# Refining a Nanobody Against an Antibiotic Biosynthesis Monooxygenase

The target is an antibiotic biosynthesis monooxygenase from *Mycolicibacterium bacteremicum*, possibly one domain of it.

Target sequence: MSVTVLLELRFQPDAVDRAREVMGRALTDTRAFAGNVVTDVLIDEDDETHWIIYEVWESVDHDEAYRAFRAGEGKLTDLPPLLAAPPNKTRYTTSDV

The binder is a nanobody, numbered sequentially along the chain shown rather than by an antibody scheme.

Starting binder sequence: QVQLQESGGGLVQPGGSLRLSCTASESIFSLNYMGWYRQISGKERELVARIWLFDGFLDYSDSVKGRFTITRDNTKNTVYLQMNSLKRGDTAVYYCNAQRFRGSSNEEIWGQGTQVTVSS

This is the structural model for those sequences.
């Protein structure tokens, strides 16, 4: 069953331009990763440092495999310095209502 | 339900070391963070150390910085707290804590606690 992940990112005020560059490269890999259905960047209309990465994965296992990749071979060493806070992740299932 | 299994507490002399372990019953990649709180007798629980799923983020309370180290083994769904240079003021019940992904309101999970006693 597919799952939707909302990954909340809060960038430092002076890091937004760099964040666009880093995230642009990172999300190319995300969109190509096995089981990624869609990945979109949502930017807060009132705060350009506040982003939601909207991700749909084919299953929980696919989401977890992607996170394992980012904890190892796919580690993003140039992203944490741009963040003002640890990312927060929430996860939902889809309904046909 | 995610469960947390702690081990490694005990009695130690001042200046000694202990290593706590905490294993989650689900994949660590379903958790935003894992870490340790402690409750010193007569006080509220306080954060000791926390390791976030997203690499590069660690939290330590000021009272333990330089003495305690949190690490994780992603293949074993386990976090470790290495406690060096223990002081009598470190005597407490230590609780493993994790935050599980759960809709818009993520779930906080607690272990049963393990006693650490620093006494000569």

Nobody has measured binding here: the structures and the effects of mutations all come from a structure prediction model.

## First and second loops: the helix and the proline-rich loop

The first variant carries F29V and F57W. In the parent sequence, F29 in the binder's first loop lies against the target helix at E64, R67, A68 and A71. F57, in the second loop, covers the target's P80, L83, A85, P86 and P87. The pair is disfavored by the calculation, and the parent sequence stays. V29 keeps only A68, while W57 gives up P80 and P87 and gains A84; the backbone hydrogen bond from binder S104 to target Y92 also disappears. Valine is probably too small to cover the helix as phenylalanine does, though the two mutations cannot be separated.

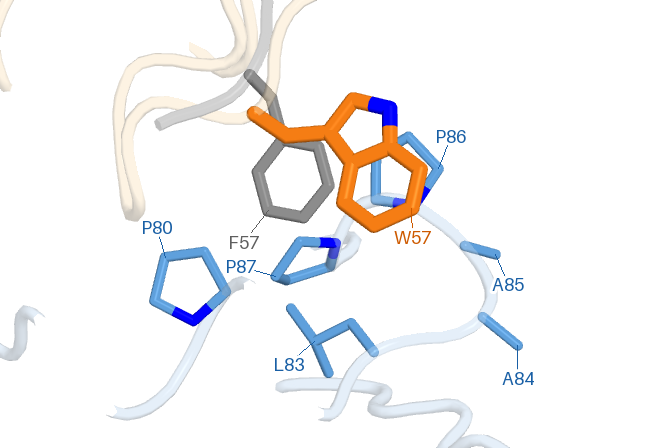
Close-up of F57W, with the old side chain in gray, the new one in orange and target residues P80, L83, A84, A85, P86 and P87 in blue. Dashes in these pictures mark polar contacts in a single prediction; a bond that most other predictions lack is treated as absent in the text.

Next come F54L and G103R. F54, in the second loop, nestles among the target's L79, L83 and P87; G103, in the third loop, pairs backbone to backbone with R91 on a target strand. This variant is computed to be strongly unfavorable, so the parent sequence is unchanged. The model finds no placement it trusts, leaving no new contacts to read. One plausible problem is arginine's bulk and positive charge arriving beside the target's own R91.

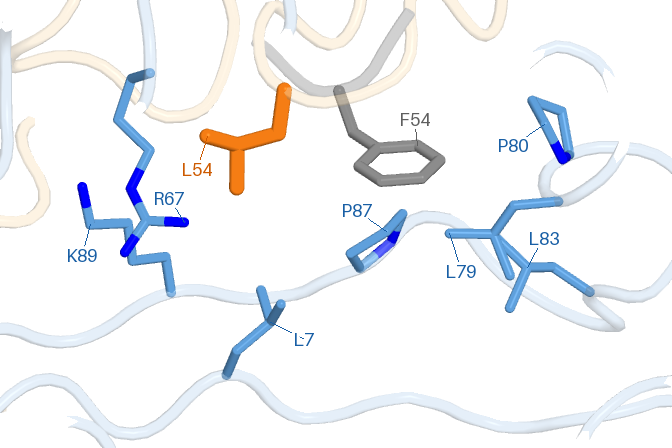
Close-up of F54L near target residues L79, L83, P87 and K89.

D55E is tried alone. D55 sits in the second loop and forms a salt bridge with the target's K75. The change is favored by the calculation, and the variant becomes the new parent sequence. E55 keeps the salt bridge and also rests against K75, probably because its side chain is longer with the same negative charge. Elsewhere, G103 gains a backbone hydrogen bond to Y92, and N106 gains one to N88.

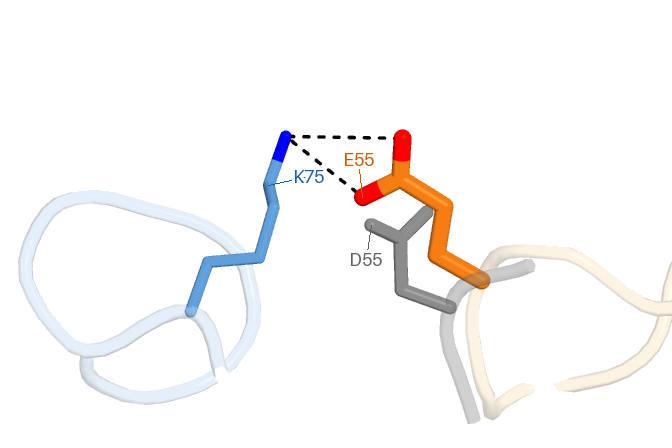
Close-up of D55E beside target residue K75.

The following variant combines F54R and F57L. In the new parent sequence F54 touches P87, and F57 still spans P80, L83, A85, P86 and P87. Together the mutations are strongly disfavored by the calculation, and neither is kept. No reliable pose emerges. The likely trouble is a charged side chain at one greasy position and a smaller, non-aromatic one at the other, in unknown proportion.

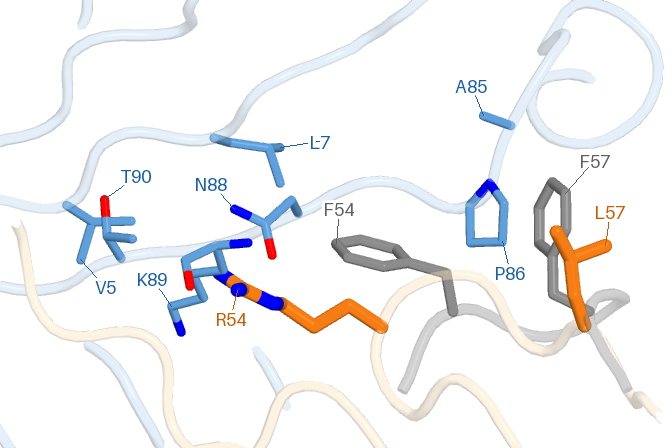
Close-up of F54R and F57L, laid onto the earlier design's pose, near target residues A85, P86 and K89.

## Third loop: the target strand

S27N and G103F are introduced together. S27, in the first loop, only grazes the target's E64. G103 makes backbone hydrogen bonds to both R91 and Y92. The calculation finds this variant strongly unfavorable, and the parent sequence carries on. N27 now sits against E64, N32 against K89, and the F103 ring against Y92, but both of the backbone hydrogen bonds at position 103 are gone, as is the one from S104 to Y92. The bulk of phenylalanine, where glycine has no side chain, may be what disrupts them.

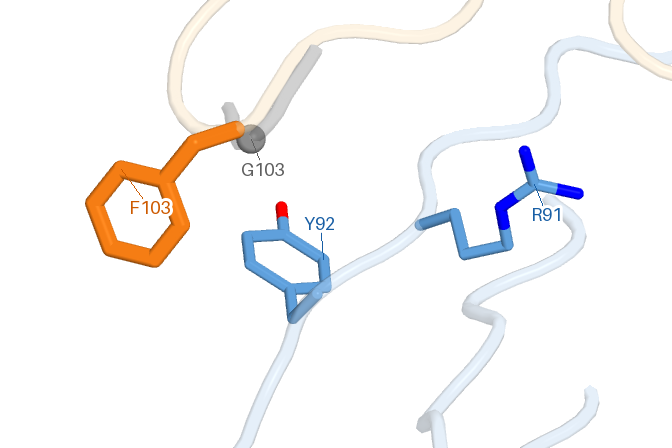
Close-up of G103F beside target residues R91 and Y92.

R102Y and G103R change neighbors in the third loop. R102 has only a glancing contact with the target's R91, while G103 holds its backbone bonds to R91 and Y92. The result is strongly disfavored by the calculation, and the parent sequence remains in place. The predicted pose is too uncertain to interpret. As before, a large, positively charged residue at 103 would sit close to R91, a poor match in both size and charge, although R102Y may contribute.

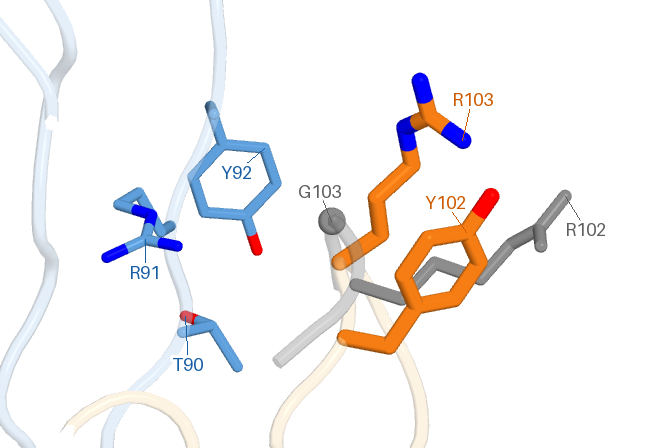
Close-up of R102Y and G103R near target residues T90, R91 and Y92.

Another variant pairs F57L with G103P. F57 lies over P80, L83, A85, P86 and P87; G103 keeps its two backbone hydrogen bonds to the strand. Computed to be strongly unfavorable, the combination is dropped. Again the model commits to no pose. Proline's ring stiffens the backbone, which may not suit a position that works through its backbone, but the loss of an aromatic ring at 57 could matter as much.

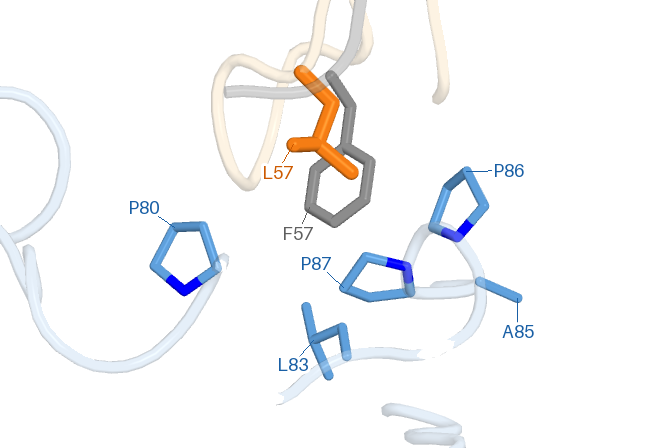
Close-up of F57L near target residues P80, L83, A85, P86 and P87.

S27G and G103L come next. S27 still does little more than brush E64, and G103 is bonded through its backbone to R91 and Y92. This pair, too, is strongly disfavored by the calculation, leaving the parent sequence as it was. There is no dependable placement to describe. Leucine adds bulk where glycine has none, a reasonable suspect, while the share due to S27G is unknown.

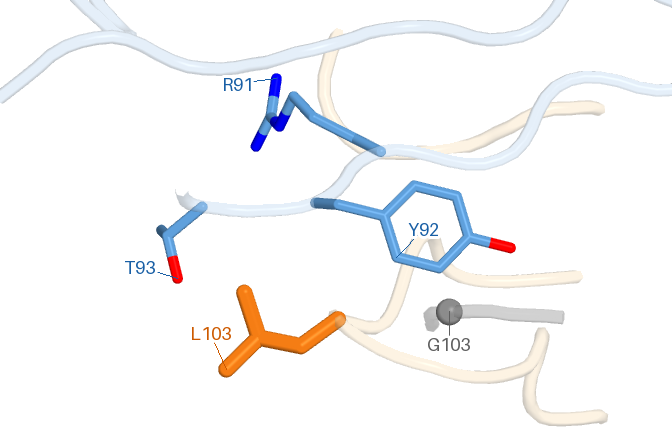
Close-up of G103L near target residues R91, Y92 and T93.

F54R returns, now with F101W. F54 touches P87, and F101 in the third loop rests along K89, T90 and R91 of the strand. The variant is computed to be strongly unfavorable and goes no further. With no confident structure, the two effects stay tangled. Arginine's charge is an unlikely fit for nonpolar P87, and tryptophan may be too large for its place on the strand.

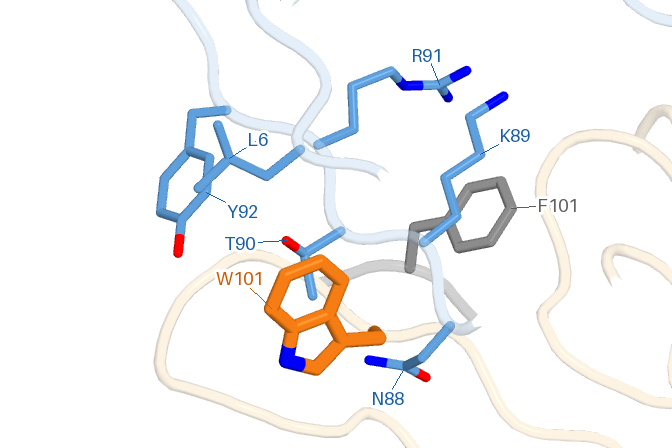
Close-up of F101W, laid onto the earlier design's pose, near target residues K89, T90 and R91.

## First and second loops: aromatic contacts

F29Y is combined with E55Q. F29 contacts E64, R67, A68 and A71 on the helix; E55 lies against K75 and forms a salt bridge with it. The calculation strongly disfavors the pair, and the parent sequence holds. Y29 keeps most of the helix but loses A71, Q55 leaves K75 for L76 and L79, and F57 loses A85. Tyrosine's polar hydroxyl may suit the helix's alanines less well than a plain ring, but these contact changes look modest beside so large an effect.

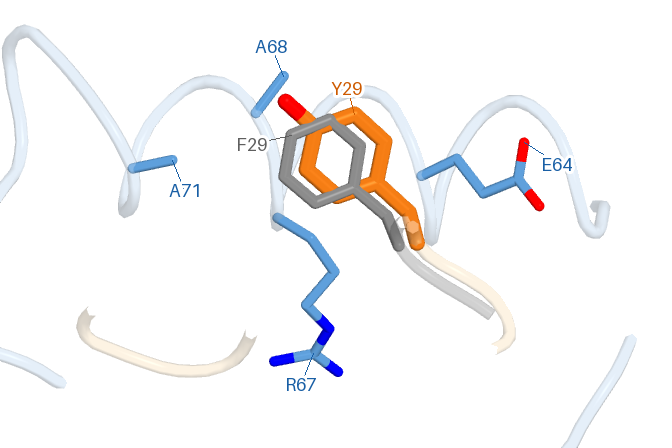
Close-up of F29Y near target residues E64, R67, A68 and A71.

W52L and F54V both fall in the second loop, where W52 sits on the target's P86 and F54 on P87. Their combination is computed to be strongly unfavorable and is not adopted. The model gives no settled pose. Both mutations replace a broad aromatic ring with a smaller side chain, which probably leaves the prolines less well covered.

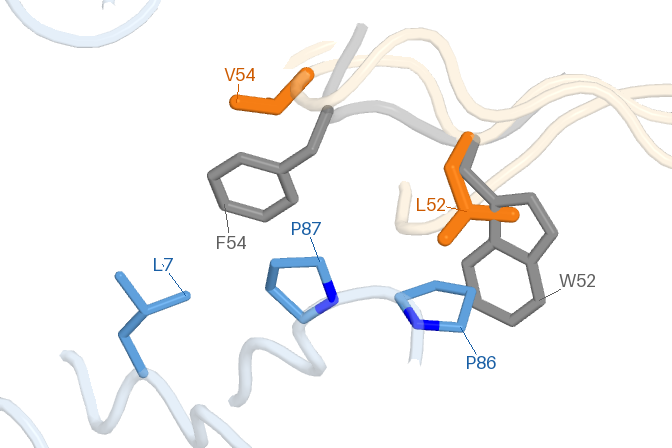
Close-up of W52L and F54V, laid onto the earlier design's pose, near target residues L7, P86 and P87.

## Third loop: beside the strand and along it

E107Y is tested alone. E107 belongs to the third loop but has no steady contact with the target. The mutation is disfavored by the calculation, and the parent sequence is retained. Y107 makes no steady contact either, so the contacts offer no explanation.

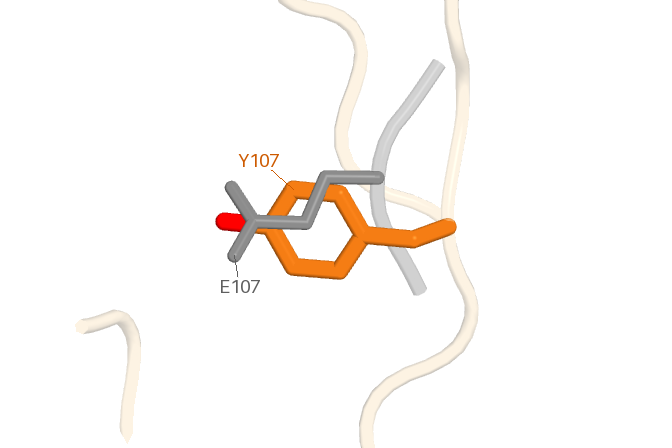
Close-up of E107Y, with no target residue close enough to be drawn.

R100Q and F101K sit side by side in the same loop. R100 has no lasting contact with the target, whereas F101 lies against K89, T90 and R91. The variant is favored by the calculation and becomes the parent sequence. Q100 still touches nothing steadily. K101 hydrogen-bonds to N88, rests against N88 and T90, and pairs backbone to backbone with R91. F29 gains a backbone hydrogen bond to K89, and N32 now lies against K89. In exchange, G103 and S104 lose their backbone bonds to Y92, and N106 loses its bond to N88. Lysine's long, polar-tipped side chain plausibly suits polar N88, though R100Q could also contribute.

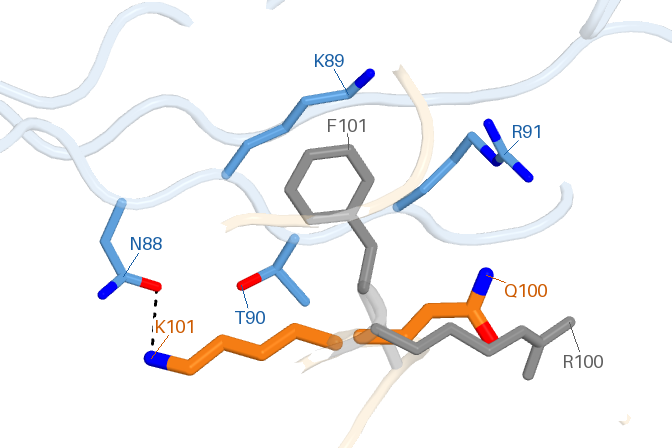
Close-up of R100Q and F101K near target residues N88, K89, T90 and R91.

## Second loop: over the prolines and K75

W52M and L53R are neighbors in the second loop. W52 covers P86, and L53 just reaches K89. Together they are strongly disfavored by the calculation, so the parent sequence is kept. No trustworthy pose results. Methionine lacks tryptophan's flat aromatic surface, and arginine brings positive charge toward a lysine; either could be at fault.

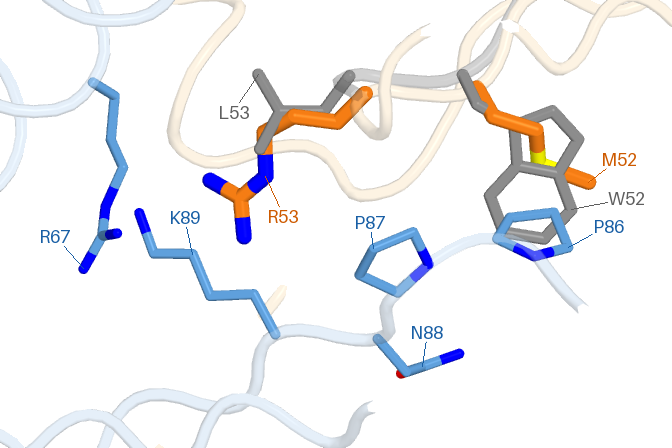
Close-up of W52M and L53R, laid onto the earlier design's pose, near target residues P86, P87 and K89.

S27L is joined with F54L. S27 barely meets E64, while F54 contacts L7 and P87. The calculation marks the variant as strongly unfavorable, and the parent sequence stands. L27 gains contact with E64, but F29 loses its own. L54 touches K89 instead of L7 and P87, and E55 swaps K75, salt bridge included, for P87. Leucine's smaller, non-aromatic side chain probably fills the space at 54 less well.

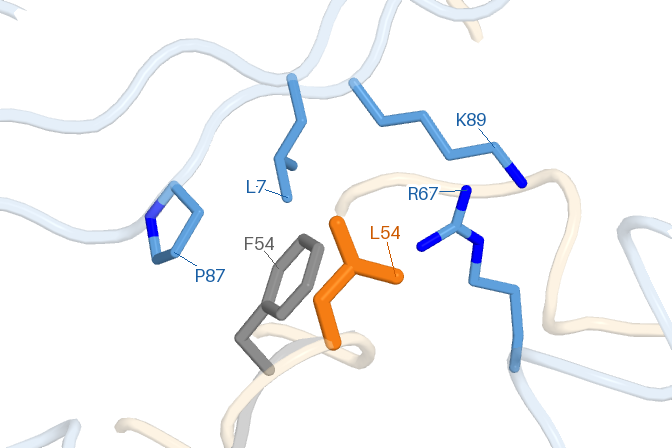
Close-up of F54L near target residues L7, R67, P87 and K89.

E55A is paired with E107Y. E55 holds its salt bridge with K75, and E107 has no steady target contact. The pair is computed to be favorable and becomes the parent sequence. A55 rests against P87, Y107 again touches nothing steadily, F54 adds R67 and K89, and N32 adds N88. A small, nonpolar alanine plausibly fits beside proline. E107Y alone was unfavorable in an earlier parent sequence, which hints that E55A helps, but the background has since changed at 100 and 101.

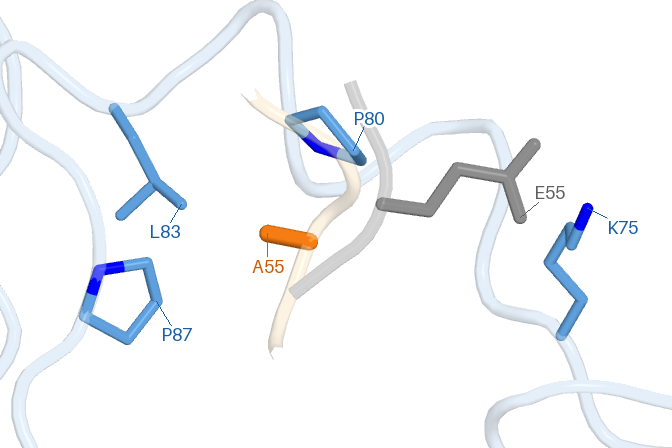
Close-up of E55A near target residues K75, P80, L83 and P87.

## The resulting sequence

This variant is the overall best. It differs from the starting binder by D55A, R100Q, F101K and E107Y, and is strongly favored over it by the calculation.

Final binder sequence: QVQLQESGGGLVQPGGSLRLSCTASESIFSLNYMGWYRQISGKERELVARIWLFAGFLDYSDSVKGRFTITRDNTKNTVYLQMNSLKRGDTAVYYCNAQQKRGSSNYEIWGQGTQVTVSS

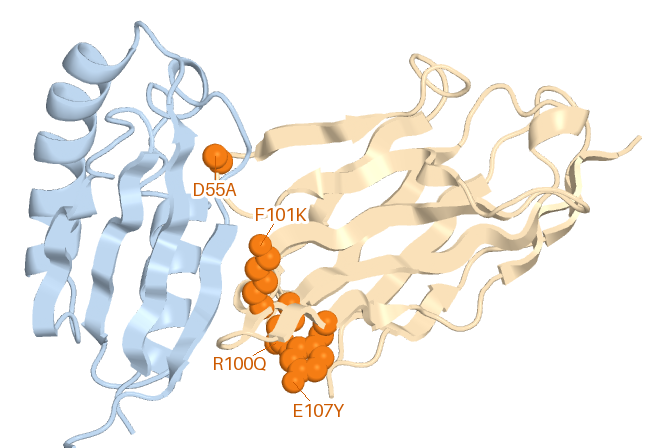
The whole final complex, with the target in pale blue, the binder in pale orange and the side chains that differ from the start as orange spheres.

## What this target wants from a binder

The predictions favor broad aromatic side chains over the target's proline-rich loop: W52 on P86, F54 on P87, and F57 across L83 to P87. Every replacement tried at these positions was unfavorable, whether smaller, charged or, at 57, a larger aromatic. Each was tested with a partner, however, so no single loss can be sized. F29 plays a similar part on the helix, where valine and tyrosine both came out worse, again in company.

Along the strand, the predictions favor glycine at 103, paired through its backbone with R91. Arginine, phenylalanine, proline and leucine all appeared in strongly disfavored variants, so side chains there are best avoided. At 101, lysine looks suited to N88 and the strand, though it arrived with R100Q; tryptophan failed alongside F54R. N32 supports this region with a side-chain hydrogen bond to the backbone of K89.

Position 55 asks for more caution. Glutamate beat aspartate in a clean test, yet alanine later appeared in a better variant without any salt bridge to K75. That charge pair therefore seems useful but not essential, and its value may depend on the surrounding sequence. Position 27 remains unresolved, since all its replacements were tried with disruptive company. E107Y shows that a residue without steady target contacts can still shift the prediction, for reasons the contacts do not reveal.